The target was a PEP-CTERM protein-sorting domain-containing protein from Psychromonas.

Target sequence: MKKSISLLATSMALLLATGTASARLIDGRIDFVGAAMIVTNSTEVISFDFDGTTLVSNFDGLVTGDFDGLESTAAPFTDFNVSDTAPIPLWTAGTFTFNITSFTKNQVTGGYLGDAVIGGTGIISSTDMNLDDTAGIWKLTAQGNKNLVSFSSTTVPAPAGAALLGLGLLGFGFARRNKKAS

Starting nanobody, numbered sequentially along the chain: DVQLVESGGGLVQPGGSLRLSCAASGRISSTTIFGWFRQAPGKAREFVVAIYKGRPLNDAVSLEGRFTISRDNAKNTVYLQINSLRPEDTAVYYCASTDGYPIVSYNDEEAYDYWGQGTLVTVSS

Here is the predicted structure of the unmutated complex.
């Protein structure tokens, strides 16, 4: 009897502790367009220098979820070198900030007039207390010539492994198998 | 427009050192990339080293540690310190620059818009 009550009380205390964490992960997609100077070698980007105004895209479907309403607003990007120590500031938009944690793709094609693709992982944060820091993936593509380089960038939240495991551990272990199938 | 004038070349003995200078004038900014190239007799021009925002940009093939690039922003002058000179370093050394919003491949001579006339370095054998 005491053992069963103690186990129930422990379970209820754990549920109450998790219930007091009311913040949720950031969800949606945010895209950007701008101009830059890119220093490369024959295969990789070395640095990205953002000069002038970067804007949140206003194209349909490219700004969704918690980023709704940011379309066409200024989104300062921060110059970076791929050798910088993480976390590396990348952008701010509205209440949101994104910091790079890793580079998982870095590719240049087509010589000095070619295209660049760079991307990886990072953390999205917000000054909104209802939104938790959220793992994200980012990608930046650039194309141009000697007169103009334009870029576009996409940031999307990625499911945090710990948050998904937390929901699975507190819910039903069998729900993981069903989610994996869908 | 940018104008580049190299100086400091000359005749040196093996194991000696030289400091080459590149005086830059015209439209120079903090985003200007400066490169040093060299051309030995009968050979293609080749990349040596570049500098961007105070950061050296090396090619792995040329990372012997004998070449040191620096920039004096107050004088708009770029330097190339060459140490432990060898007969194989005999070449005309060119300063080049580029600035703007392209994808810049810093080790490709086609990325550079402005060139100096060069300065001759001769290392006696």

All structures and effects on binding here came from computational prediction, so they are plausible estimates rather than measurements.

## Mutant 1

Tyr101Phe/Ile103Leu, in CDR3, left predicted affinity about the same as that of the starting baseline. Tyr101 had packed on target Ala36 and Met37 and hydrogen-bonded to Asp51, whereas phenylalanine, lacking the hydroxyl, only grazed Met37 and Asn147. Residue 103 shifted from target Val149 to Thr40. The hydrogen bond appeared dispensable, and the baseline stayed.

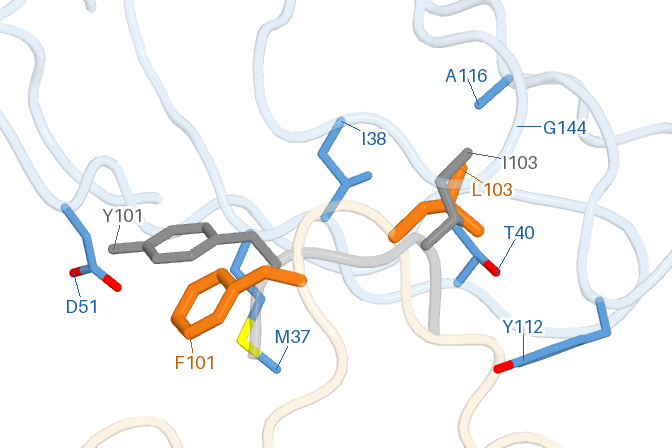
Tyr101Phe/Ile103Leu near target Met37, Thr40 and Asp51, with old side chains gray, new ones orange and target residues blue. In every panel, a dashed line is a polar contact in that particular model; some don't hold up in repeat predictions, and the text doesn't count them.

## Mutant 2

Arg55Phe/Tyr106His was computed to be highly unfavorable and gave no reliable pose. In the baseline, CDR2 Arg55 lay against target Asn81, while CDR3 Tyr106 covered Val39, Thr40, Asn41 and Ile46 and formed a backbone hydrogen bond with Thr40. The smaller, more polar histidine may have covered that patch poorly, though neither mutation was tested alone.

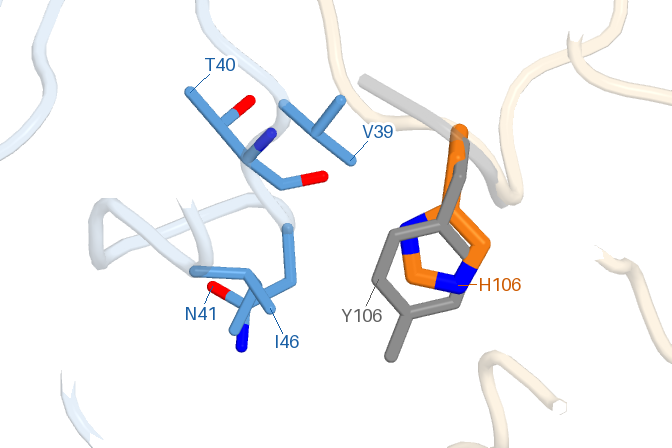
Tyr106His overlaid on the baseline pose, with target Val39, Thr40, Asn41 and Ile46.

## Mutant 3

Asp108Tyr/Glu110Leu greatly underperformed in silico. Both CDR3 residues had been near target Tyr112, with Glu110 packed against it and Asp108 just brushing it. No dependable pose emerged, and those modest contacts did not explain so large a loss.

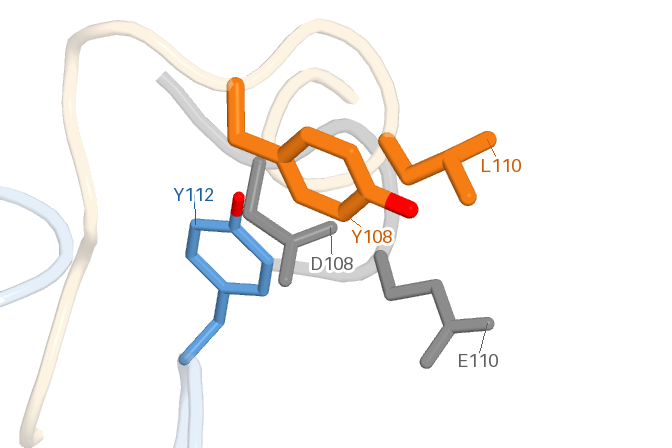
Asp108Tyr/Glu110Leu beside target Tyr112.

## Mutant 4

Arg55Tyr was computed to be neutral and was not kept. The arginine's contact with target Asn81 disappeared and tyrosine found no lasting partner, while binder Leu57 gained packing on target Val39. Since position 55 tolerated an aromatic ring, Tyr106His became the likelier cause of the loss in mutant 2.

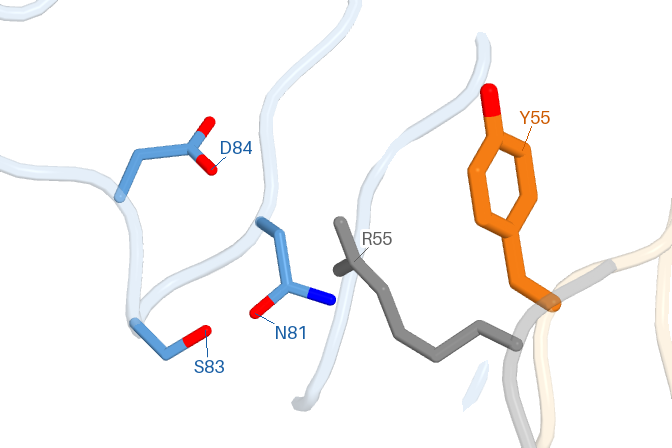
Arg55Tyr near target Asn81, Ser83 and Asp84.

## Mutant 5

Leu57Ile/Ser105Asn was less likely to bind, by the model. CDR2 Leu57 had lightly touched target Val39 and Ile46, and CDR3 Ser105 had skimmed Thr40, Asn41, Ser42 and Tyr112. With the mutant's placement uncertain, these faint contacts offered no clear explanation.

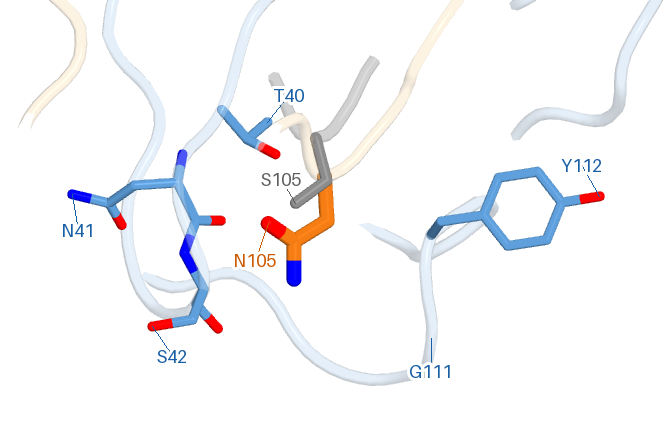
Ser105Asn near target Thr40, Asn41, Ser42 and Tyr112.

## Mutant 6

Tyr101Trp made no appreciable difference to predicted affinity, so the baseline stood. The larger ring still packed on target Ala36 and Met37, and it rested against Asp51 in place of the hydrogen bond. Position 101 seemed to accept varied aromatic side chains.

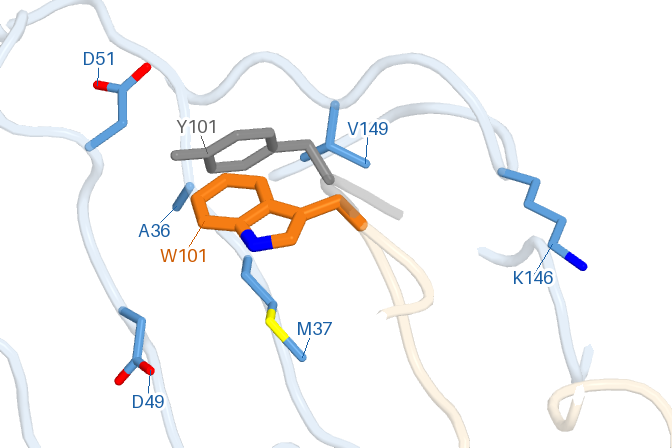
Tyr101Trp with target Ala36, Met37 and Asp51.

## Mutant 7

Tyr101His/Pro102Leu raised predicted affinity and became the baseline. His101 gave up the tyrosine's contacts except for a slight touch on target Met37. Leu102 retained proline's backbone hydrogen bond to target Ile38 and extended its packing from Val149 alone to Ile38, Asn147, Leu148 and Val149. Binder Ile103 also gained contact with target Gly144. Leucine's longer reach into these largely hydrophobic strands plausibly helped, although the two mutations were not separated.

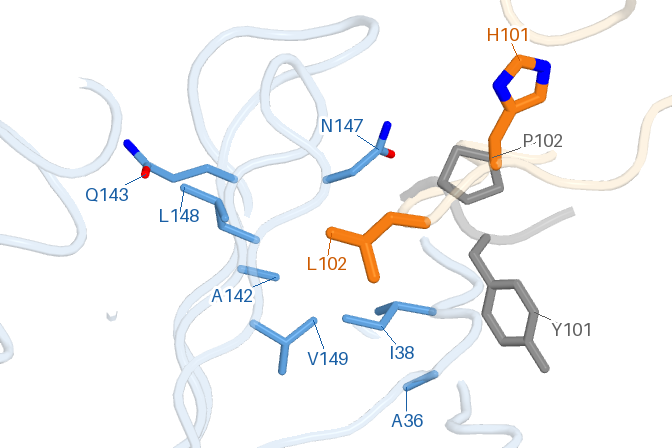
Tyr101His/Pro102Leu with target Ile38, Asn147, Leu148 and Val149.

## Mutant 8

Leu102Pro/Val104Ile was expected to hurt binding. The restored proline kept the backbone bond to target Ile38, but packed only on Asn147. At CDR3 position 104, isoleucine reproduced valine's contact with target Met37 and its backbone bonds to Ile38 and Thr40. The lost packing at 102 was therefore the more probable cause.

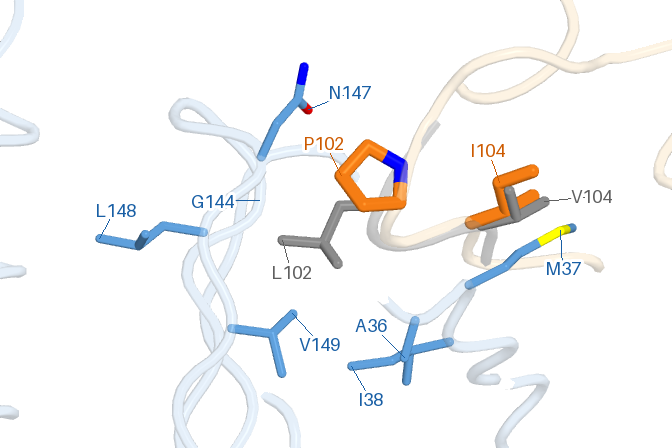
Leu102Pro/Val104Ile with target Met37, Ile38, Asn147 and Val149.

## Mutant 9

Ile103Phe underperformed the baseline in silico. Isoleucine had packed on target Ile38, Asp115, Ala142 and Gly144. Phenylalanine held the last three and added Thr40 and Ala116, but lost Ile38. Touching more residues brought no computed benefit, perhaps because a broad, rigid ring fitted this site less well than an aliphatic chain.

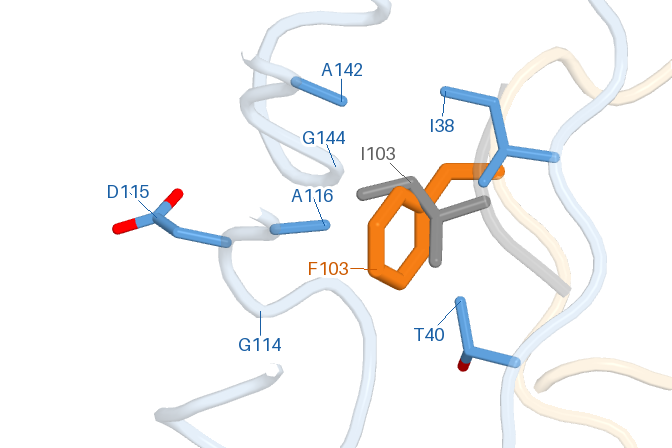
Ile103Phe among target Ile38, Thr40, Asp115, Ala116, Ala142 and Gly144.

## Mutant 10

Tyr52Asp/Ser105Val was computed to be favorable and was carried forward. CDR2 Tyr52 had packed on target Met37, Val39 and Asp49 and hydrogen-bonded to Asp49. Aspartate lost these contacts and placed a like charge near Asp49, whose salt bridge with binder Lys53 gave way to packing. Binder Arg55 and Asn107 also lost interactions with target Asn81 and Asn41, respectively.

Meanwhile, Val105 exchanged serine's hydrogen bond to target Thr40 for packing on Asn41 and Gly111, and binder His101 and Ile103 gained contact with target Tyr112. Valine favors extended backbones, so better CDR3 seating may have outweighed the losses, but neither mutation could be credited alone.

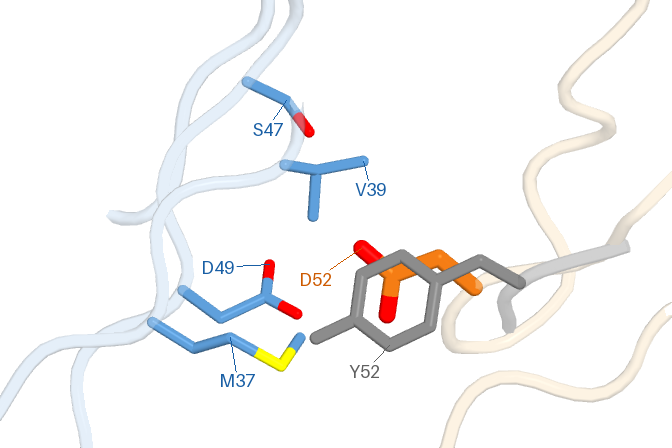
Tyr52Asp near target Met37, Val39, Ser47 and Asp49.

## Mutant 11

With Val105Gly/Tyr106Pro, predicted affinity was far lower, and no trustworthy pose remained. Glycine removed the side chain that had met target Asn41 and Gly111. Proline removed the ring covering Val39 and Ile46, and it has no amide hydrogen to donate. Together they probably disrupted the backbone pairing at target Thr40.

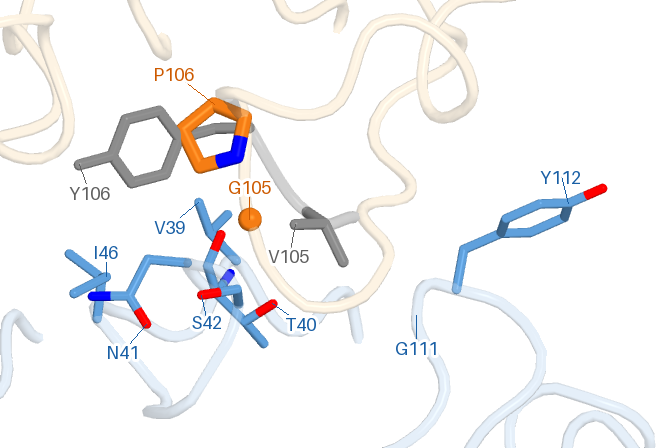
Val105Gly/Tyr106Pro overlaid on the baseline pose, with target Val39, Thr40, Asn41, Ile46 and Gly111.

## Mutant 12

Leu57Phe/Tyr106Asp was much less likely to bind, by the model, which could not place it with confidence. Leu57 had only skirted target Val39 and Ile46, whereas Tyr106 had packed on both. A short, charged aspartate would suit these hydrophobic residues poorly. Every replacement of Tyr106 had now accompanied a large loss, though always alongside another mutation.

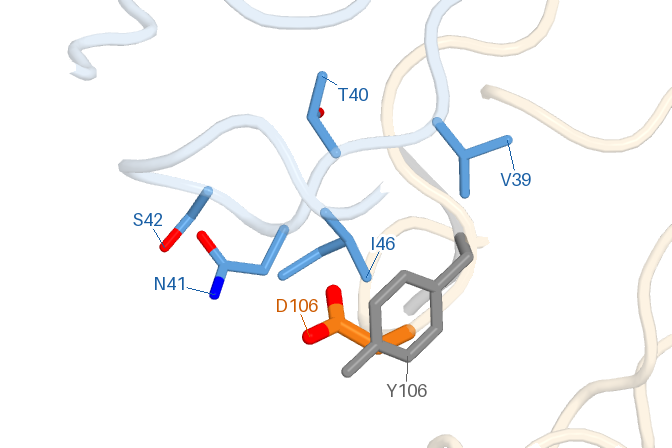
Tyr106Asp overlaid on the baseline pose, with target Val39, Thr40, Asn41 and Ile46.

## Mutant 13

Leu102Met/Ile103Leu was expected to hurt binding severely. Met102 kept the backbone bond and the contacts with target Asn147 and Val149, but stopped packing on Ile38. Residue 103 traded target Tyr112 and Asp115 for Ile38 and Thr40. Target Tyr112 also lost binder His101, while gaining Val105 and Glu110. Both mutations preserved hydrophobicity, which suggested that side-chain shape mattered here.

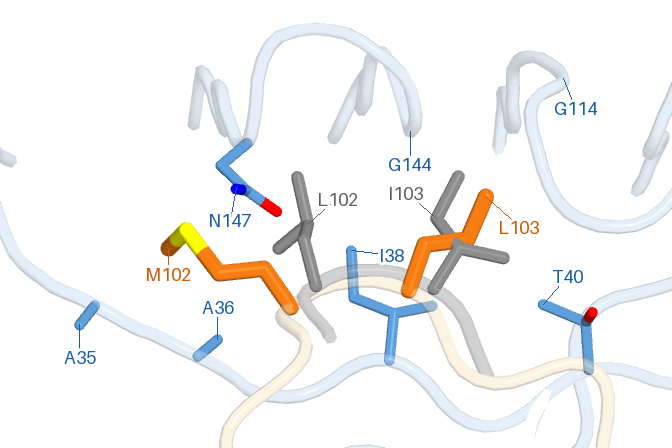
Leu102Met/Ile103Leu with target Ile38, Thr40, Gly144 and Asn147.

## Mutant 14

Thr31Leu/Leu102Val fell far below the baseline in silico. In CDR1, residue 31 lost its contact with target Met37, which binder Thr32 took up. Val102 retained the backbone bond but none of leucine's packing on target Ile38, Asn147 and Val149. Valine was probably too short, although Thr31Leu may have contributed.

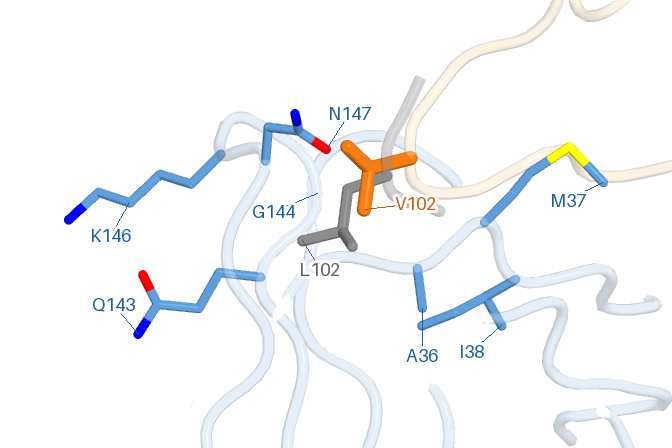
Leu102Val near target Met37, Ile38 and Asn147.

## Mutant 15

For Ile33Val/Lys53Leu, the computed effect was strongly unfavorable. Shortening CDR1 residue 33 reduced its packing on target Met37 and Val39 to a graze. In CDR2, Leu53 still touched target Asp49 but could not form lysine's salt bridge with Asp79, leaving a nonpolar group in an acidic region. Binder Leu102 also slipped from target Ile38 to Met37. Either mutation could have driven the loss.

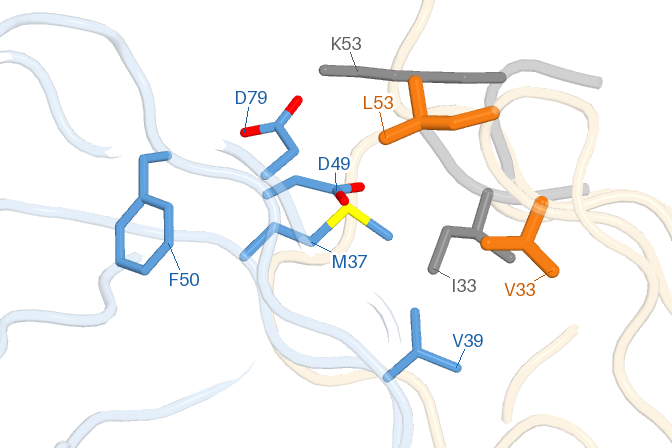
Ile33Val/Lys53Leu with target Met37, Val39, Asp49 and Asp79.

## Mutant 16

Ile33Leu gave higher predicted affinity and became the baseline. Isoleucine had packed on target Met37 and Val39, while leucine packed on Val39 only. The contacts did not explain the gain, though moving the branch point outward may have eased the fit.

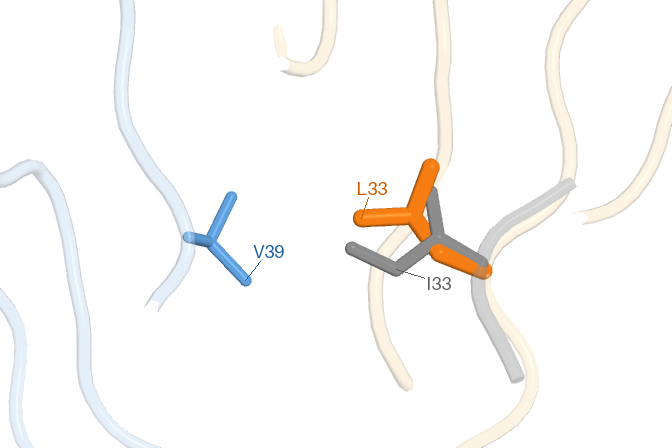
Ile33Leu beside target Val39, with the old binder overlaid on the new pose.

## Mutant 17

Leu57Asn/Asn107Lys sharply lowered predicted affinity and yielded no credible pose. Leu57 had been in marginal contact with target Val39 and Ile46, as had CDR3 Asn107 with Asn41. Such slight contacts did not account for the result, and the added polarity at 57 could not be separated from the new charge at 107.

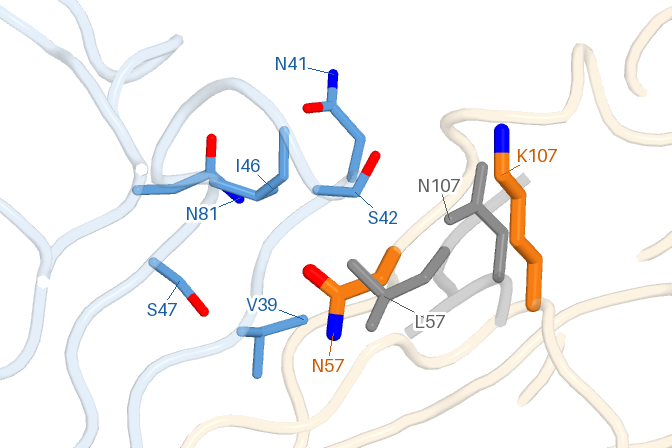
Leu57Asn/Asn107Lys near target Val39, Asn41 and Ile46.

## Mutant 18

Leu102Gln was computed to be unfavorable. Leucine had packed on target Ile38, Ala142, Asn147, Leu148, Val149 and Gly171. Glutamine kept the backbone bond to Ile38 and added a hydrogen bond to the Leu148 backbone, but packed only on Asn147 and Val149. This single mutation showed leucine's value directly: a new polar bond apparently could not replace the hydrophobic fit.

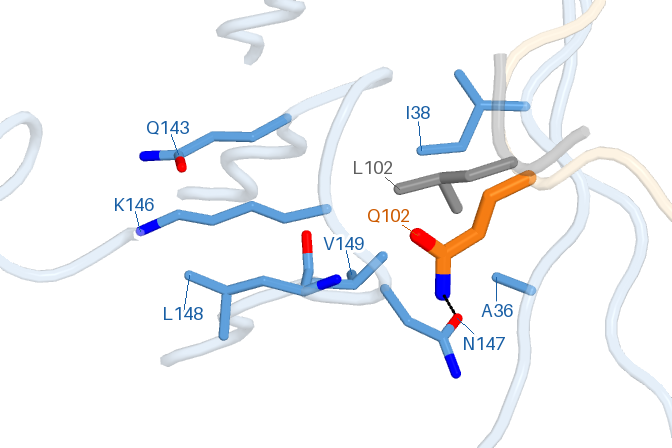
Leu102Gln with target Ile38, Asn147, Leu148 and Val149.

## What the predictions favored

The best design was mutant 16, carrying Ile33Leu/Tyr52Asp/Tyr101His/Pro102Leu/Ser105Val. It far outperformed the starting nanobody in silico and had a confidently predicted interface.

Its sequence: DVQLVESGGGLVQPGGSLRLSCAASGRISSTTLFGWFRQAPGKAREFVVAIDKGRPLNDAVSLEGRFTISRDNAKNTVYLQINSLRPEDTAVYYCASTDGHLIVVYNDEEAYDYWGQGTLVTVSS

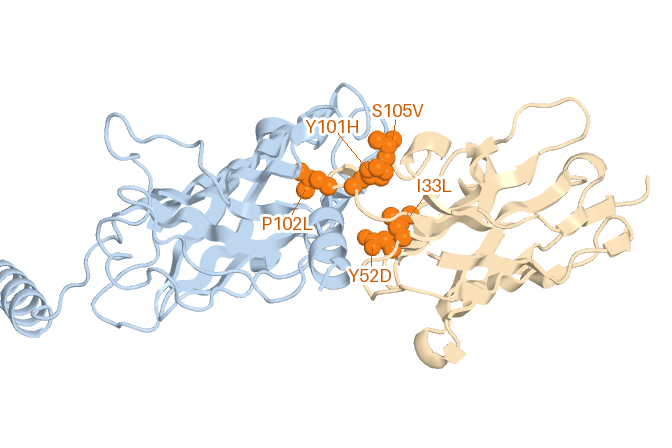
The final complex, with the target pale blue, the binder pale orange and side chains that differ from the start as orange spheres.

The predictions favored a CDR3 paired along the target strand, with binder residues 102, 104 and 106 forming backbone hydrogen bonds to target Ile38 and Thr40. The preferred side chains were leucine at 102, reaching target Ile38 and Val149, isoleucine at 103 near Ala142 and Gly144, and tyrosine at 106 over Val39 and Ile46. Binder Val104 rested on target Met37, while position 101 appeared tolerant of different rings.

Outside CDR3, the model favored leucine at 33 against target Val39, and the best design retained Lys53 opposite target Asp79. Binder Asp52 and Val105 were supported only as a pair, with Asp52 ultimately hydrogen-bonding to target Ser47 despite lying near Asp49.

The predictions argued most directly against glutamine at 102 and phenylalanine at 103. Paired mutations also cautioned against shortening residues 33 or 102, removing the charge at 53, replacing Tyr106, or assuming that lightly contacting positions such as 57 were free to change.